Stepwise Edits to a Nanobody Against an FlgD/Vpr Ig-like Domain-Containing Protein

The target is an FlgD/Vpr Ig-like domain-containing protein from Bacteria division TA06, possibly shown here as a single domain. Everything said below about structure and binding, outcomes included, comes from computational prediction and not from measurement.

Target sequence, numbered sequentially: MGIVGVGDKGEEGGFALGEPPRLLAPNRPNPFPDATTIQYVVPGRSSGRVPVRLMIYNILGQRVRTLVDRELTPGAYTVTWDGRDSAGIQAGSGIYFCRLEAGEASDVRKLVRMRGTSSR

Starting nanobody sequence, also numbered sequentially: EVQLVESGGGLVQAGESLRLSCAASGSDIVPLRMGWYRQPPGKQREGVAAINTFGSAEYAESVKGRFAISKANAKNTVYLQMNSLRPEDTAVYYCKVEGLFTSYWGQGTQVTVSS

Predicted starting complex, target first:
């Protein structure tokens, strides 16, 4: 037997699940020396197309890299940042931010890059 | 339109197991999280378990180690395996599907655990 659930019935009383649902998963690995994998969700109806941008910024707010800039259907996706900026040069060790814009929704997560000290 | 179809409830004895399922049908919305809530007699509704689109699960402390949530690929179906049931688990269990702006609830399925 099917039951139709429509709209929000409200939550009353006390289950404290963790954070609200996010569009970005924590990147893995984090910290990362070379590359990191970023999972994200494009929300909406599965038949639609959504403009999606996924960008890496440094702590100064400068855009380091654009990883995704296209229309996508709603669903779950994966992309890898190889640690290079838009010119192909390795970004230094430090704190970065991954920003997802998917239609009217957005999410941001911190990334930590820790390059090896002796490698070249 | 999203329709939630719950199944698997019933009457069992303490120590036994039940498996609840909830299918979101008629939906083309990509959910961000799916989960189970319960309302014990005379008490407010409380969260039990939830799983997000990436497969990460969270549990209420009272059910950790006894209950397991899982989901089926691409079917928008969530399951709750309830082991080692106790009389305190007696409640109406509700499926919840959370989208970006709107959440949907099932009508509920009764679970009764007798001593």

1. After Ala57→Thr, the binder likely binds as before, with the starting design serving as the template. Residue 57 lies in CDR2, and neither the alanine nor the threonine makes a lasting contact with the target. The predicted pose shifts somewhat, and the binder's Glu58 now rests against target Leu17. A small polar side chain that stays clear of the target probably has little to add or take away. The template stays as it is.

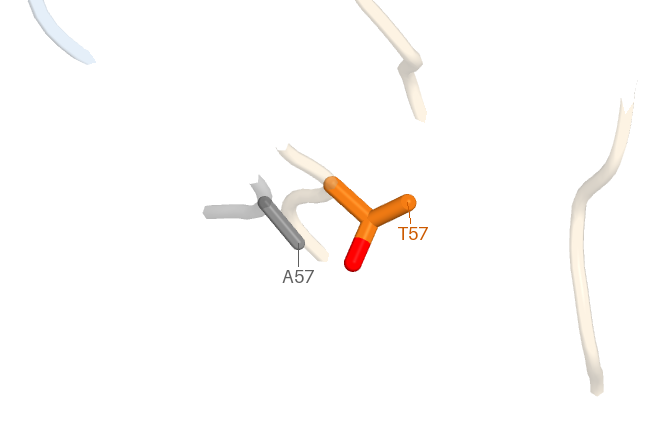
Close-up of Ala57→Thr, with the old side chain in gray and the new one in orange; no target residue, which would be blue, is close enough to be drawn. Only one of the repeated predictions is pictured each time, with dashes for its possible hydrogen bonds; the text follows the consensus of the predictions, so the two can differ.

2. Swap in Leu32→Trp and the binder ends up a much weaker binder, by prediction. In the template, Leu32 of CDR1 sits against target Pro21, Leu23 and Val41, a nonpolar group. With tryptophan the model no longer places the binder on the target with any certainty, so no new contacts can be read. The likely reason is size: tryptophan is nonpolar enough for these neighbors but far bulkier than leucine. The template is kept.

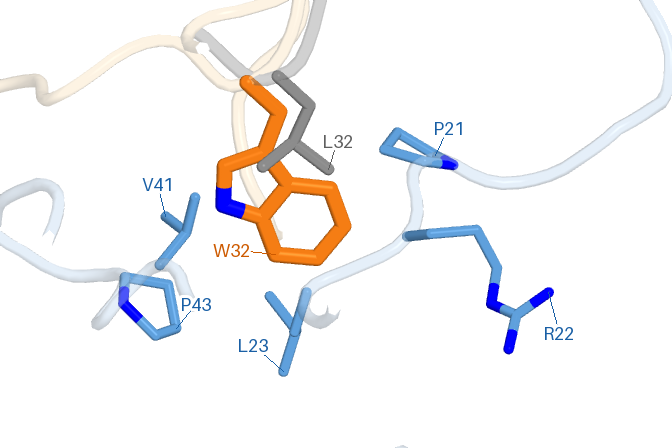
Close-up of Leu32→Trp with target residues Pro21, Arg22, Leu23, Val41 and Pro43.

3. After Asp28→His, the predicted affinity for the target is about the same. Asp28, in CDR1, forms a salt bridge with target Arg45 and lies against it, while its backbone hydrogen-bonds to target Ser46. Histidine keeps a backbone-to-backbone hydrogen bond with Ser46 but loses the salt bridge and the contact with Arg45. Those losses would lead one to expect a drop in predicted affinity, so the contacts do not explain the level result. The template does not change.

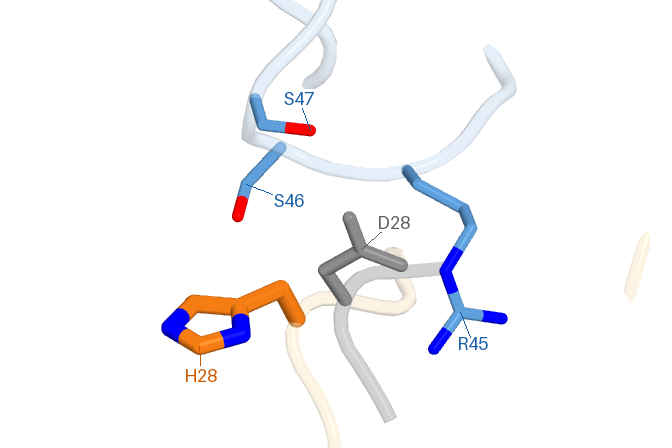
Close-up of Asp28→His with target residues Arg45, Ser46 and Ser47.

4. Binding-wise, the Ala50→Gln/Leu100→Val variant is predicted to be improved. Ala50, in CDR2, only grazes target Leu17, whereas Gln50 lies against target Phe15. In CDR3, Leu100 touches target Pro43 and Ala105; the shorter valine keeps Pro43 and gives up Ala105. The pose shifts, and the binder's framework Tyr37 also gains contact with Phe15. Glutamine's greater length may help it reach Phe15, but the two edits are not tested apart. Both are carried forward into the new template.

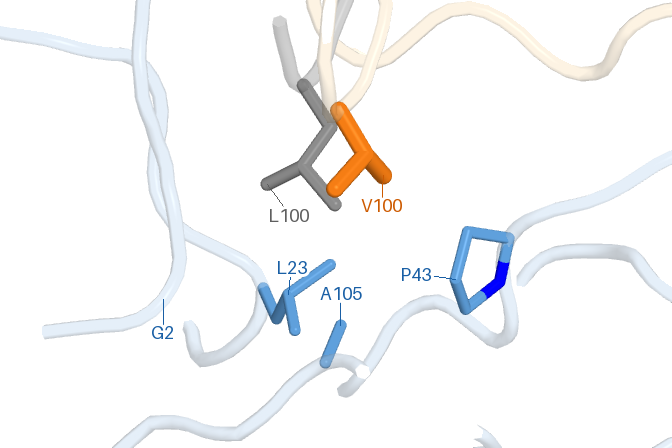
Close-up of Leu100→Val with target residues Gly2, Leu23, Pro43 and Ala105.

5. The complex between the target and the Asp28→Glu/Arg33→Lys variant is predicted to bind far less tightly than the template. Both residues are in CDR1. Asp28 pairs with target Arg45 and Ser46, and the Arg33 side chain hydrogen-bonds to the backbone of target Glu19 while resting on target Pro21. Each edit preserves the sign of the charge, yet the model finds no dependable placement. Matching charge is apparently not enough when side-chain size changes, though the pair leaves open which edit does the harm. The template stands.

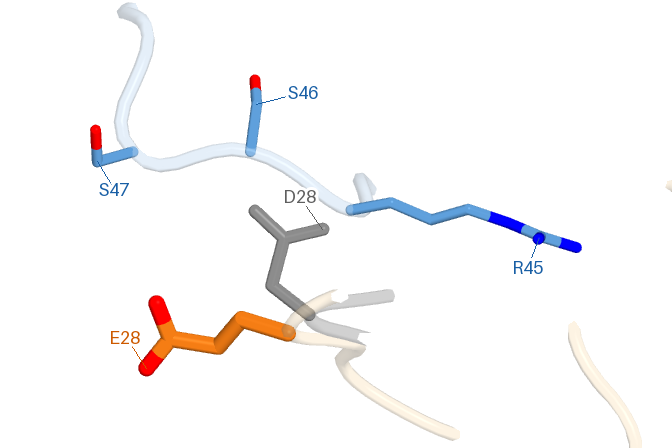
Close-up of Asp28→Glu with target residues Arg45, Ser46 and Ser47.

6. Now, when it comes to Ala57→Thr/Gly99→Val, predicted binding to the target gets better. Residue 57 is in CDR2 and residue 99 in CDR3, and neither has a lasting target contact before or after the change. The contacts therefore do not explain the gain. Threonine at 57 made no clear difference in step 1, which hints that Val99 matters more, but that test used an earlier template and does not settle the question. Both edits join the template.

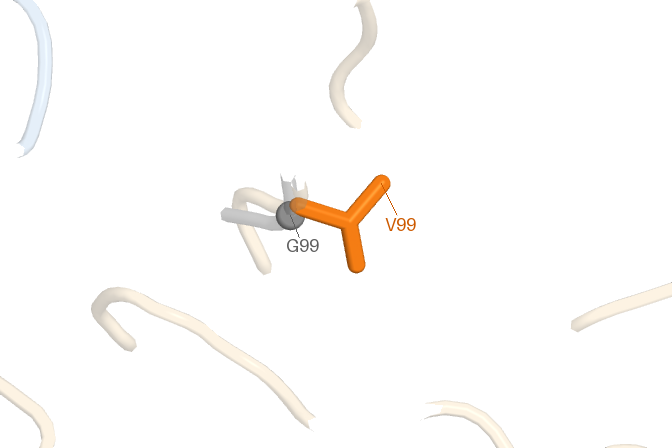
Close-up of Gly99→Val; no target residue is close enough to be drawn.

7. After Tyr59→Phe, the binder likely binds about as before. Tyr59, in CDR2, makes only light contact with target Phe15. Phenylalanine touches Phe15 just as lightly, along with target Gly5 and Gly14. The pose shifts, and the backbone hydrogen bond between the binder's Val30 and target Gly44 disappears. The edit removes only a hydroxyl that had no recorded hydrogen bond to the target, which may be why little changes. The template keeps Tyr59.

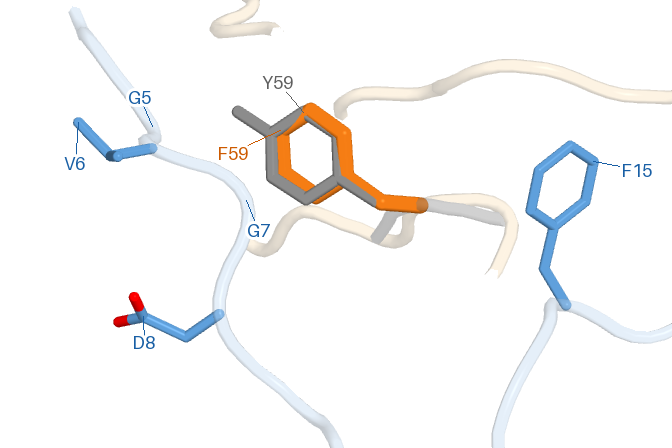
Close-up of Tyr59→Phe, the old binder laid onto the new pose, with target residues Gly5, Val6, Gly7, Asp8 and Phe15.

8. Swap in Ser27→Thr/Glu58→Gln and the binder ends up a weaker binder, by prediction. Ser27, in CDR1, has no steady contact, and Thr27 just brushes target Arg45. In CDR2, the Glu58 side chain hydrogen-bonds to the backbone of target Phe15 and rests against that residue; Gln58 keeps the contact but not the hydrogen bond. The Val30–Gly44 backbone bond is lost too, as it was in step 7 without a clear penalty. The missing bond at Phe15 may contribute, but the edits are not separated. Neither is kept.

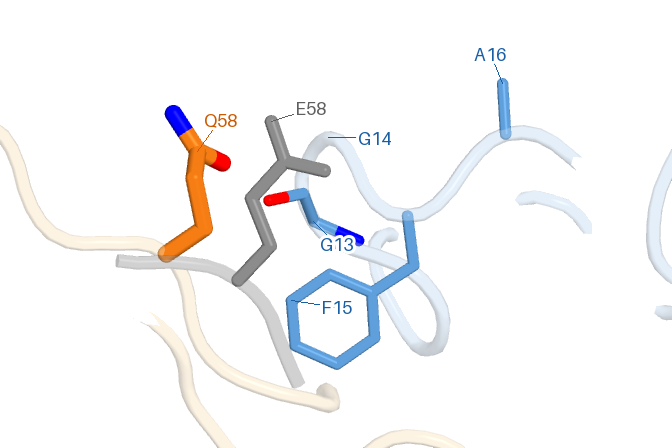
Close-up of Glu58→Gln with target residues Gly13, Gly14, Phe15 and Ala16.

9. After Ser27→Gln/Phe54→Tyr, the predicted affinity for the target is far lower. Phe54, in CDR2, lies against target Leu23, Leu24, Ala25, Gln39, Tyr40 and Val41. Tyrosine keeps the last four and gains side-chain hydrogen bonds to the backbones of Leu23 and Val41. In CDR1, Gln27 lightly touches target Arg45, while neighboring Asp28 loses its salt bridge with Arg45. One possible reason is that tyrosine brings a polar hydroxyl into largely nonpolar surroundings, a cost the new bonds may not repay. The edits came together, so the blame cannot be assigned. The template is retained.

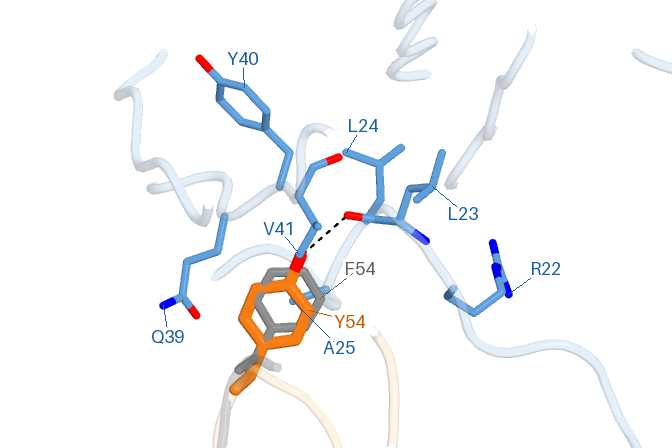
Close-up of Phe54→Tyr with target residues Arg22, Leu23, Leu24, Ala25, Gln39, Tyr40 and Val41.

10. Binding-wise, the Phe54→Gly/Phe101→His variant is predicted to be impaired. Glycine has no side chain to replace the broad contact made by Phe54 in CDR2, and only grazes target Ala76. In CDR3, Phe101 rests on target Ala105, while His101 has no steady contact. Small gains appear elsewhere: the binder's Val30 meets target Ser46, and its Thr53 meets target Gly75. The loss of nonpolar contact from two phenylalanines probably outweighs them, although each edit's share is unknown. The template still carries both phenylalanines.

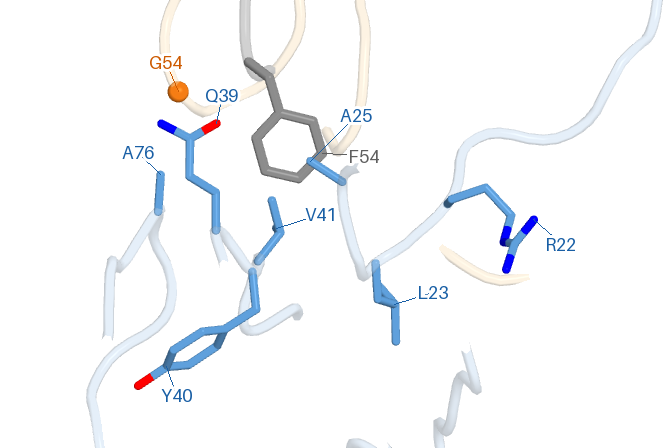
Close-up of Phe54→Gly with target residues Arg22, Leu23, Ala25, Gln39, Tyr40, Val41 and Ala76.

11. The complex between the target and the Gly55→Asp variant is predicted to bind about as tightly as the template. Residue 55 is in CDR2, next to Phe54, but neither glycine nor aspartate makes a steady target contact there. The only recorded gain is elsewhere, where the binder's framework Glu46 comes to rest on target Gly13. The added negative charge probably has little effect because it meets no partner on the target. Gly55 remains in the template.

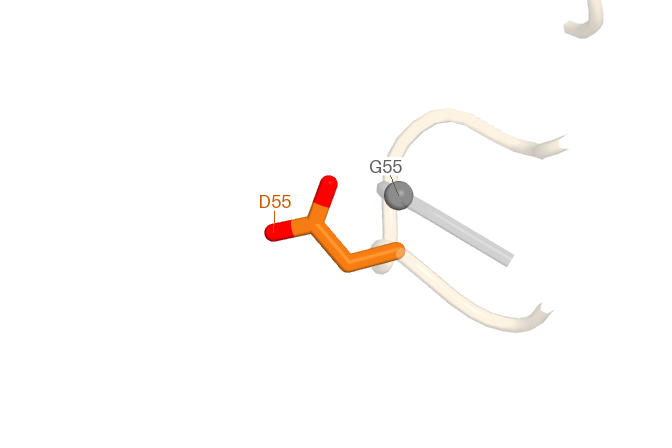
Close-up of Gly55→Asp; no target residue is close enough to be drawn.

12. Now, when it comes to Arg33→Trp/Gln50→Trp, predicted binding to the target gets much worse. Arg33 of CDR1 holds the backbone of target Glu19 through a side-chain hydrogen bond and touches target Pro21. Gln50 of CDR2 contacts target Phe15. With two tryptophans, the model cannot settle on a position for the binder. The added bulk is a plausible cause, but the result does not show whether one tryptophan alone would be tolerated. The template keeps Arg33 and Gln50.

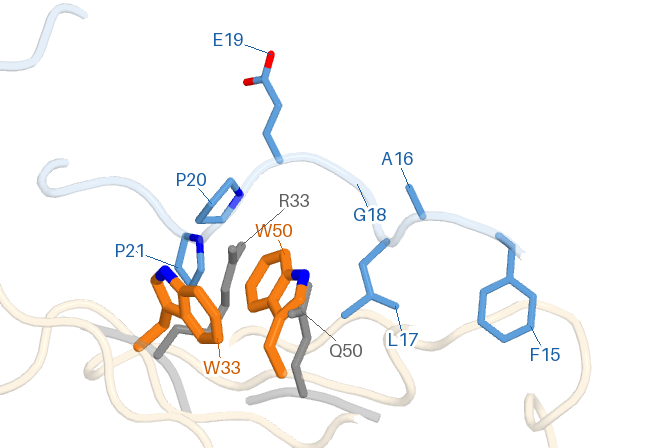
Close-up of Gln50→Trp and Arg33→Trp with target residues Phe15, Ala16, Leu17, Gly18, Glu19, Pro20 and Pro21.

13. After Pro31→Ile, the binder likely binds much tighter. Residue 31 is in CDR1, and neither proline nor isoleucine has a lasting contact with the target. The recorded gain is nearby: the Asp28 side chain now hydrogen-bonds to the backbone of target Ser47. That bond may contribute, but it hardly accounts for so large a change, and the contacts leave the rest unexplained. As a lone edit, Pro31→Ile can be credited with the predicted gain. It enters the template.

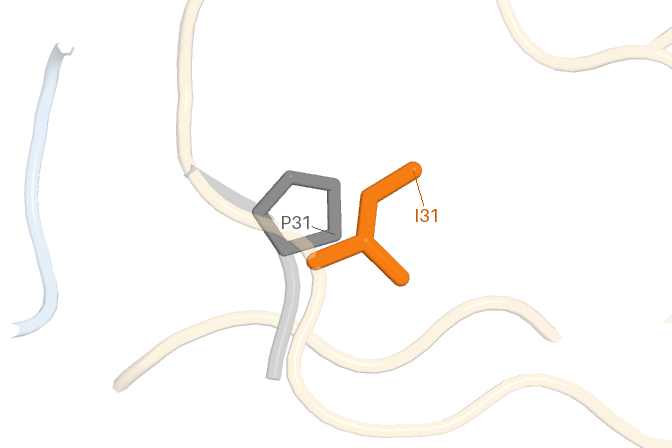
Close-up of Pro31→Ile; no target residue is close enough to be drawn.

14. Swap in Leu32→Arg and the binder ends up a far weaker binder, by prediction. As before, Leu32 in CDR1 lies against target Pro21, Leu23 and Val41. Arginine leaves the model without a reliable placement, so its contacts cannot be described. The likely problem is polarity: a long, positively charged side chain replaces a nonpolar one among nonpolar neighbors. The template keeps Leu32.

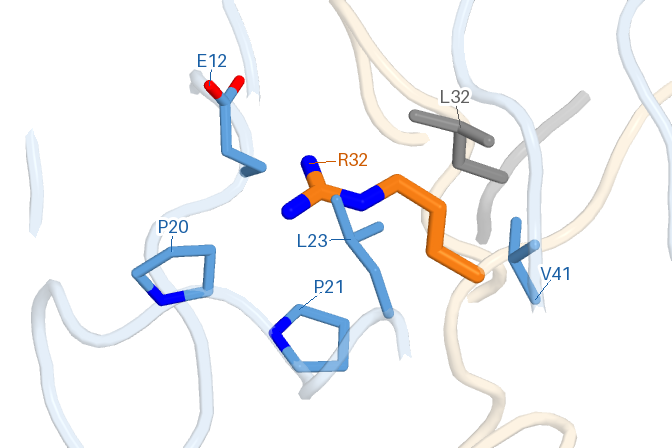
Close-up of Leu32→Arg with target residues Glu12, Pro20, Pro21, Leu23 and Val41.

15. After Asp28→Glu/Arg33→Ser, the predicted affinity for the target is lower. Both edits are in CDR1. Glu28 keeps the backbone hydrogen bonds to target Ser46 and a bond to target Ser47, but loses the salt bridge and contact with target Arg45, as well as the side-chain bond to the Ser47 backbone. Ser33 has no steady contact, so Arg33's links to target Glu19 and Pro21 vanish. The pose shifts, and Gln50 leaves target Phe15. Serine is probably too short to stand in for arginine, but the two effects remain mixed. The template is unchanged.

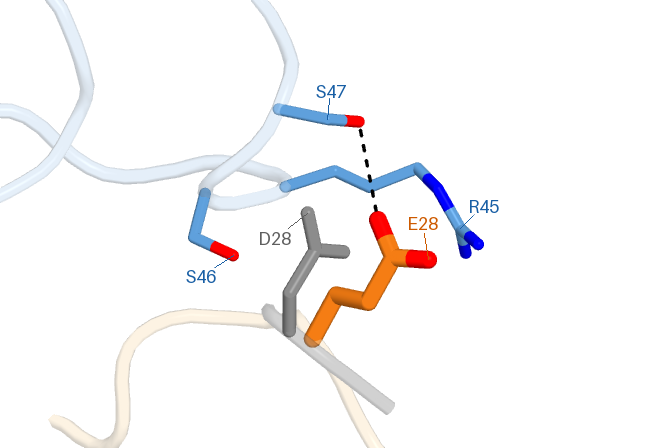
Close-up of Asp28→Glu with target residues Arg45, Ser46 and Ser47.

16. Binding-wise, the Leu32→Val/Tyr59→Asn variant is predicted to be impaired. In CDR1, Val32 still meets target Pro21 but loses Leu23 and Val41. In CDR2, Asn59 touches target Phe15 as lightly as Tyr59 did. The binder's Ile29 also loses its contact with target Gly44. Valine is nonpolar like leucine but smaller, which may explain the lost contacts at 32; the contribution of Asn59 is not isolated. Neither edit is carried forward.

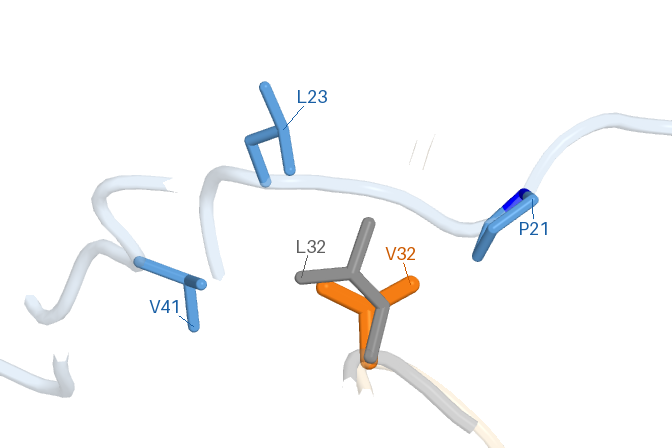
Close-up of Leu32→Val with target residues Pro21, Leu23 and Val41.

17. The complex between the target and the Asp28→Tyr/Glu98→Met variant is predicted to bind far less tightly than the template. In CDR1, Tyr28 keeps only the backbone-to-backbone hydrogen bond with target Ser46, losing the links to Arg45 and Ser47. In CDR3, Met98 rests on target Pro21 just as Glu98 does. The pose shifts, and the binder's Val30 now meets target Pro43. Losing the salt bridge is not a sufficient explanation, since His28 lost it in step 3 without a clear penalty, on an earlier template. Tyrosine's bulk may add to the problem. The template holds.

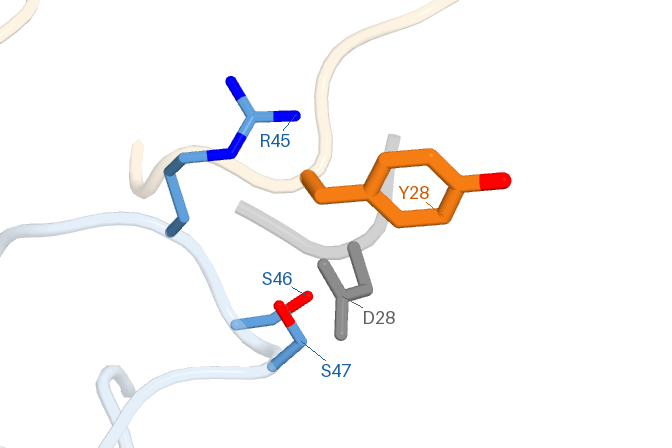
Close-up of Asp28→Tyr with target residues Arg45, Ser46 and Ser47.

18. Now, when it comes to Asp28→Gln/Leu32→Phe, predicted binding to the target gets much worse. Both edits fall in CDR1. Asp28 brings its charge pair with target Arg45 and its bonds to Ser46 and Ser47; Leu32 brings contact with target Pro21, Leu23 and Val41. With both replaced, the model gives no trustworthy placement. Phenylalanine is nonpolar but larger than leucine, so size may again matter at 32, while glutamine lacks aspartate's charge. The pair cannot separate these effects. The template keeps Asp28 and Leu32.

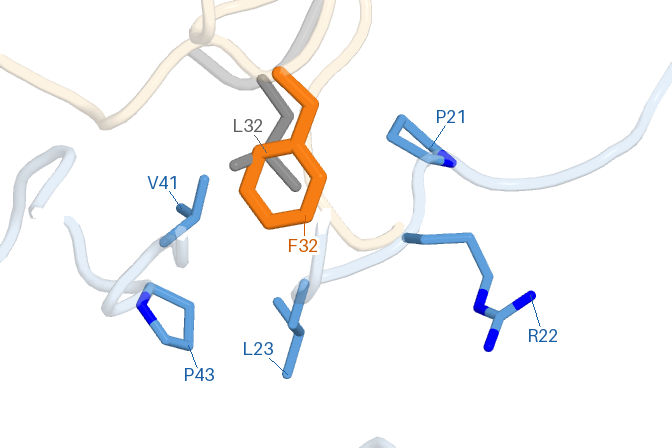
Close-up of Leu32→Phe with target residues Pro21, Arg22, Leu23, Val41 and Pro43.

The best design is the template from step 13. It carries Pro31→Ile, Ala50→Gln, Ala57→Thr, Gly99→Val and Leu100→Val, and is predicted to bind far better than the starting nanobody.

Final nanobody sequence: EVQLVESGGGLVQAGESLRLSCAASGSDIVILRMGWYRQPPGKQREGVAQINTFGSTEYAESVKGRFAISKANAKNTVYLQMNSLRPEDTAVYYCKVEVVFTSYWGQGTQVTVSS

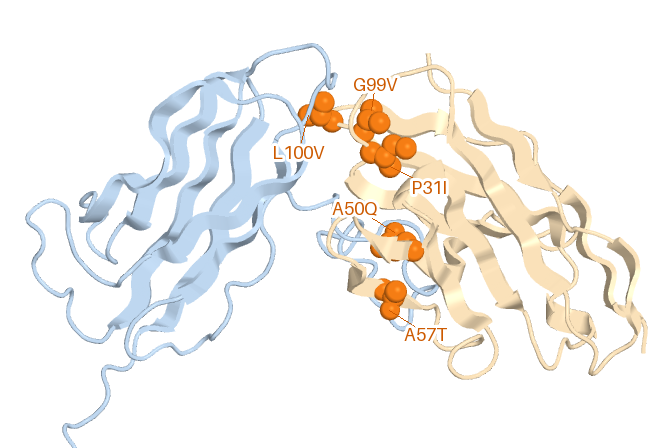
The whole final complex, with the target in pale blue, the binder in pale orange and the side chains that differ from the start shown as orange spheres.

What this target wants from a binder

The predictions favor a mid-sized nonpolar side chain at binder position 32, facing target Pro21, Leu23 and Val41. Leucine serves best among those tried: tryptophan and arginine each fare far worse as lone edits, while valine and phenylalanine appear only in losing pairs. Position 54 favors phenylalanine, set against the target stretches 23–25 and 39–41. Tyrosine and glycine both accompany predicted losses there, though always with a second edit.

Position 33 favors arginine, which reaches the backbone of target Glu19 and touches Pro21. Lysine, tryptophan and serine all occur in variants predicted to be weaker, none tested alone. At position 28, aspartate suits target Arg45, Ser46 and Ser47. Histidine was tolerated early on, but glutamate, tyrosine and glutamine occur only in losing pairs, so the need for aspartate is likely rather than proven.

Gln50, facing target Phe15, and Val100, facing target Pro43, arrived together in a predicted improvement, and Val99 arrived in another alongside Thr57. Isoleucine at 31 has the clearest support, as a large predicted gain from a single edit, even without a direct contact. In CDR3, Phe101 contacts target Glu104 and Ala105 and is best kept, with the caution that its replacement was tested only alongside the loss of Phe54.

The predictions advise against bulk or charge at 32, and against giving up the arginine at 33 or the phenylalanine at 54. They also caution against counting hydrogen bonds alone: the Tyr54 variant gained some and is still predicted to fare much worse. Positions 55 and 57, which have no steady target contact, look more forgiving.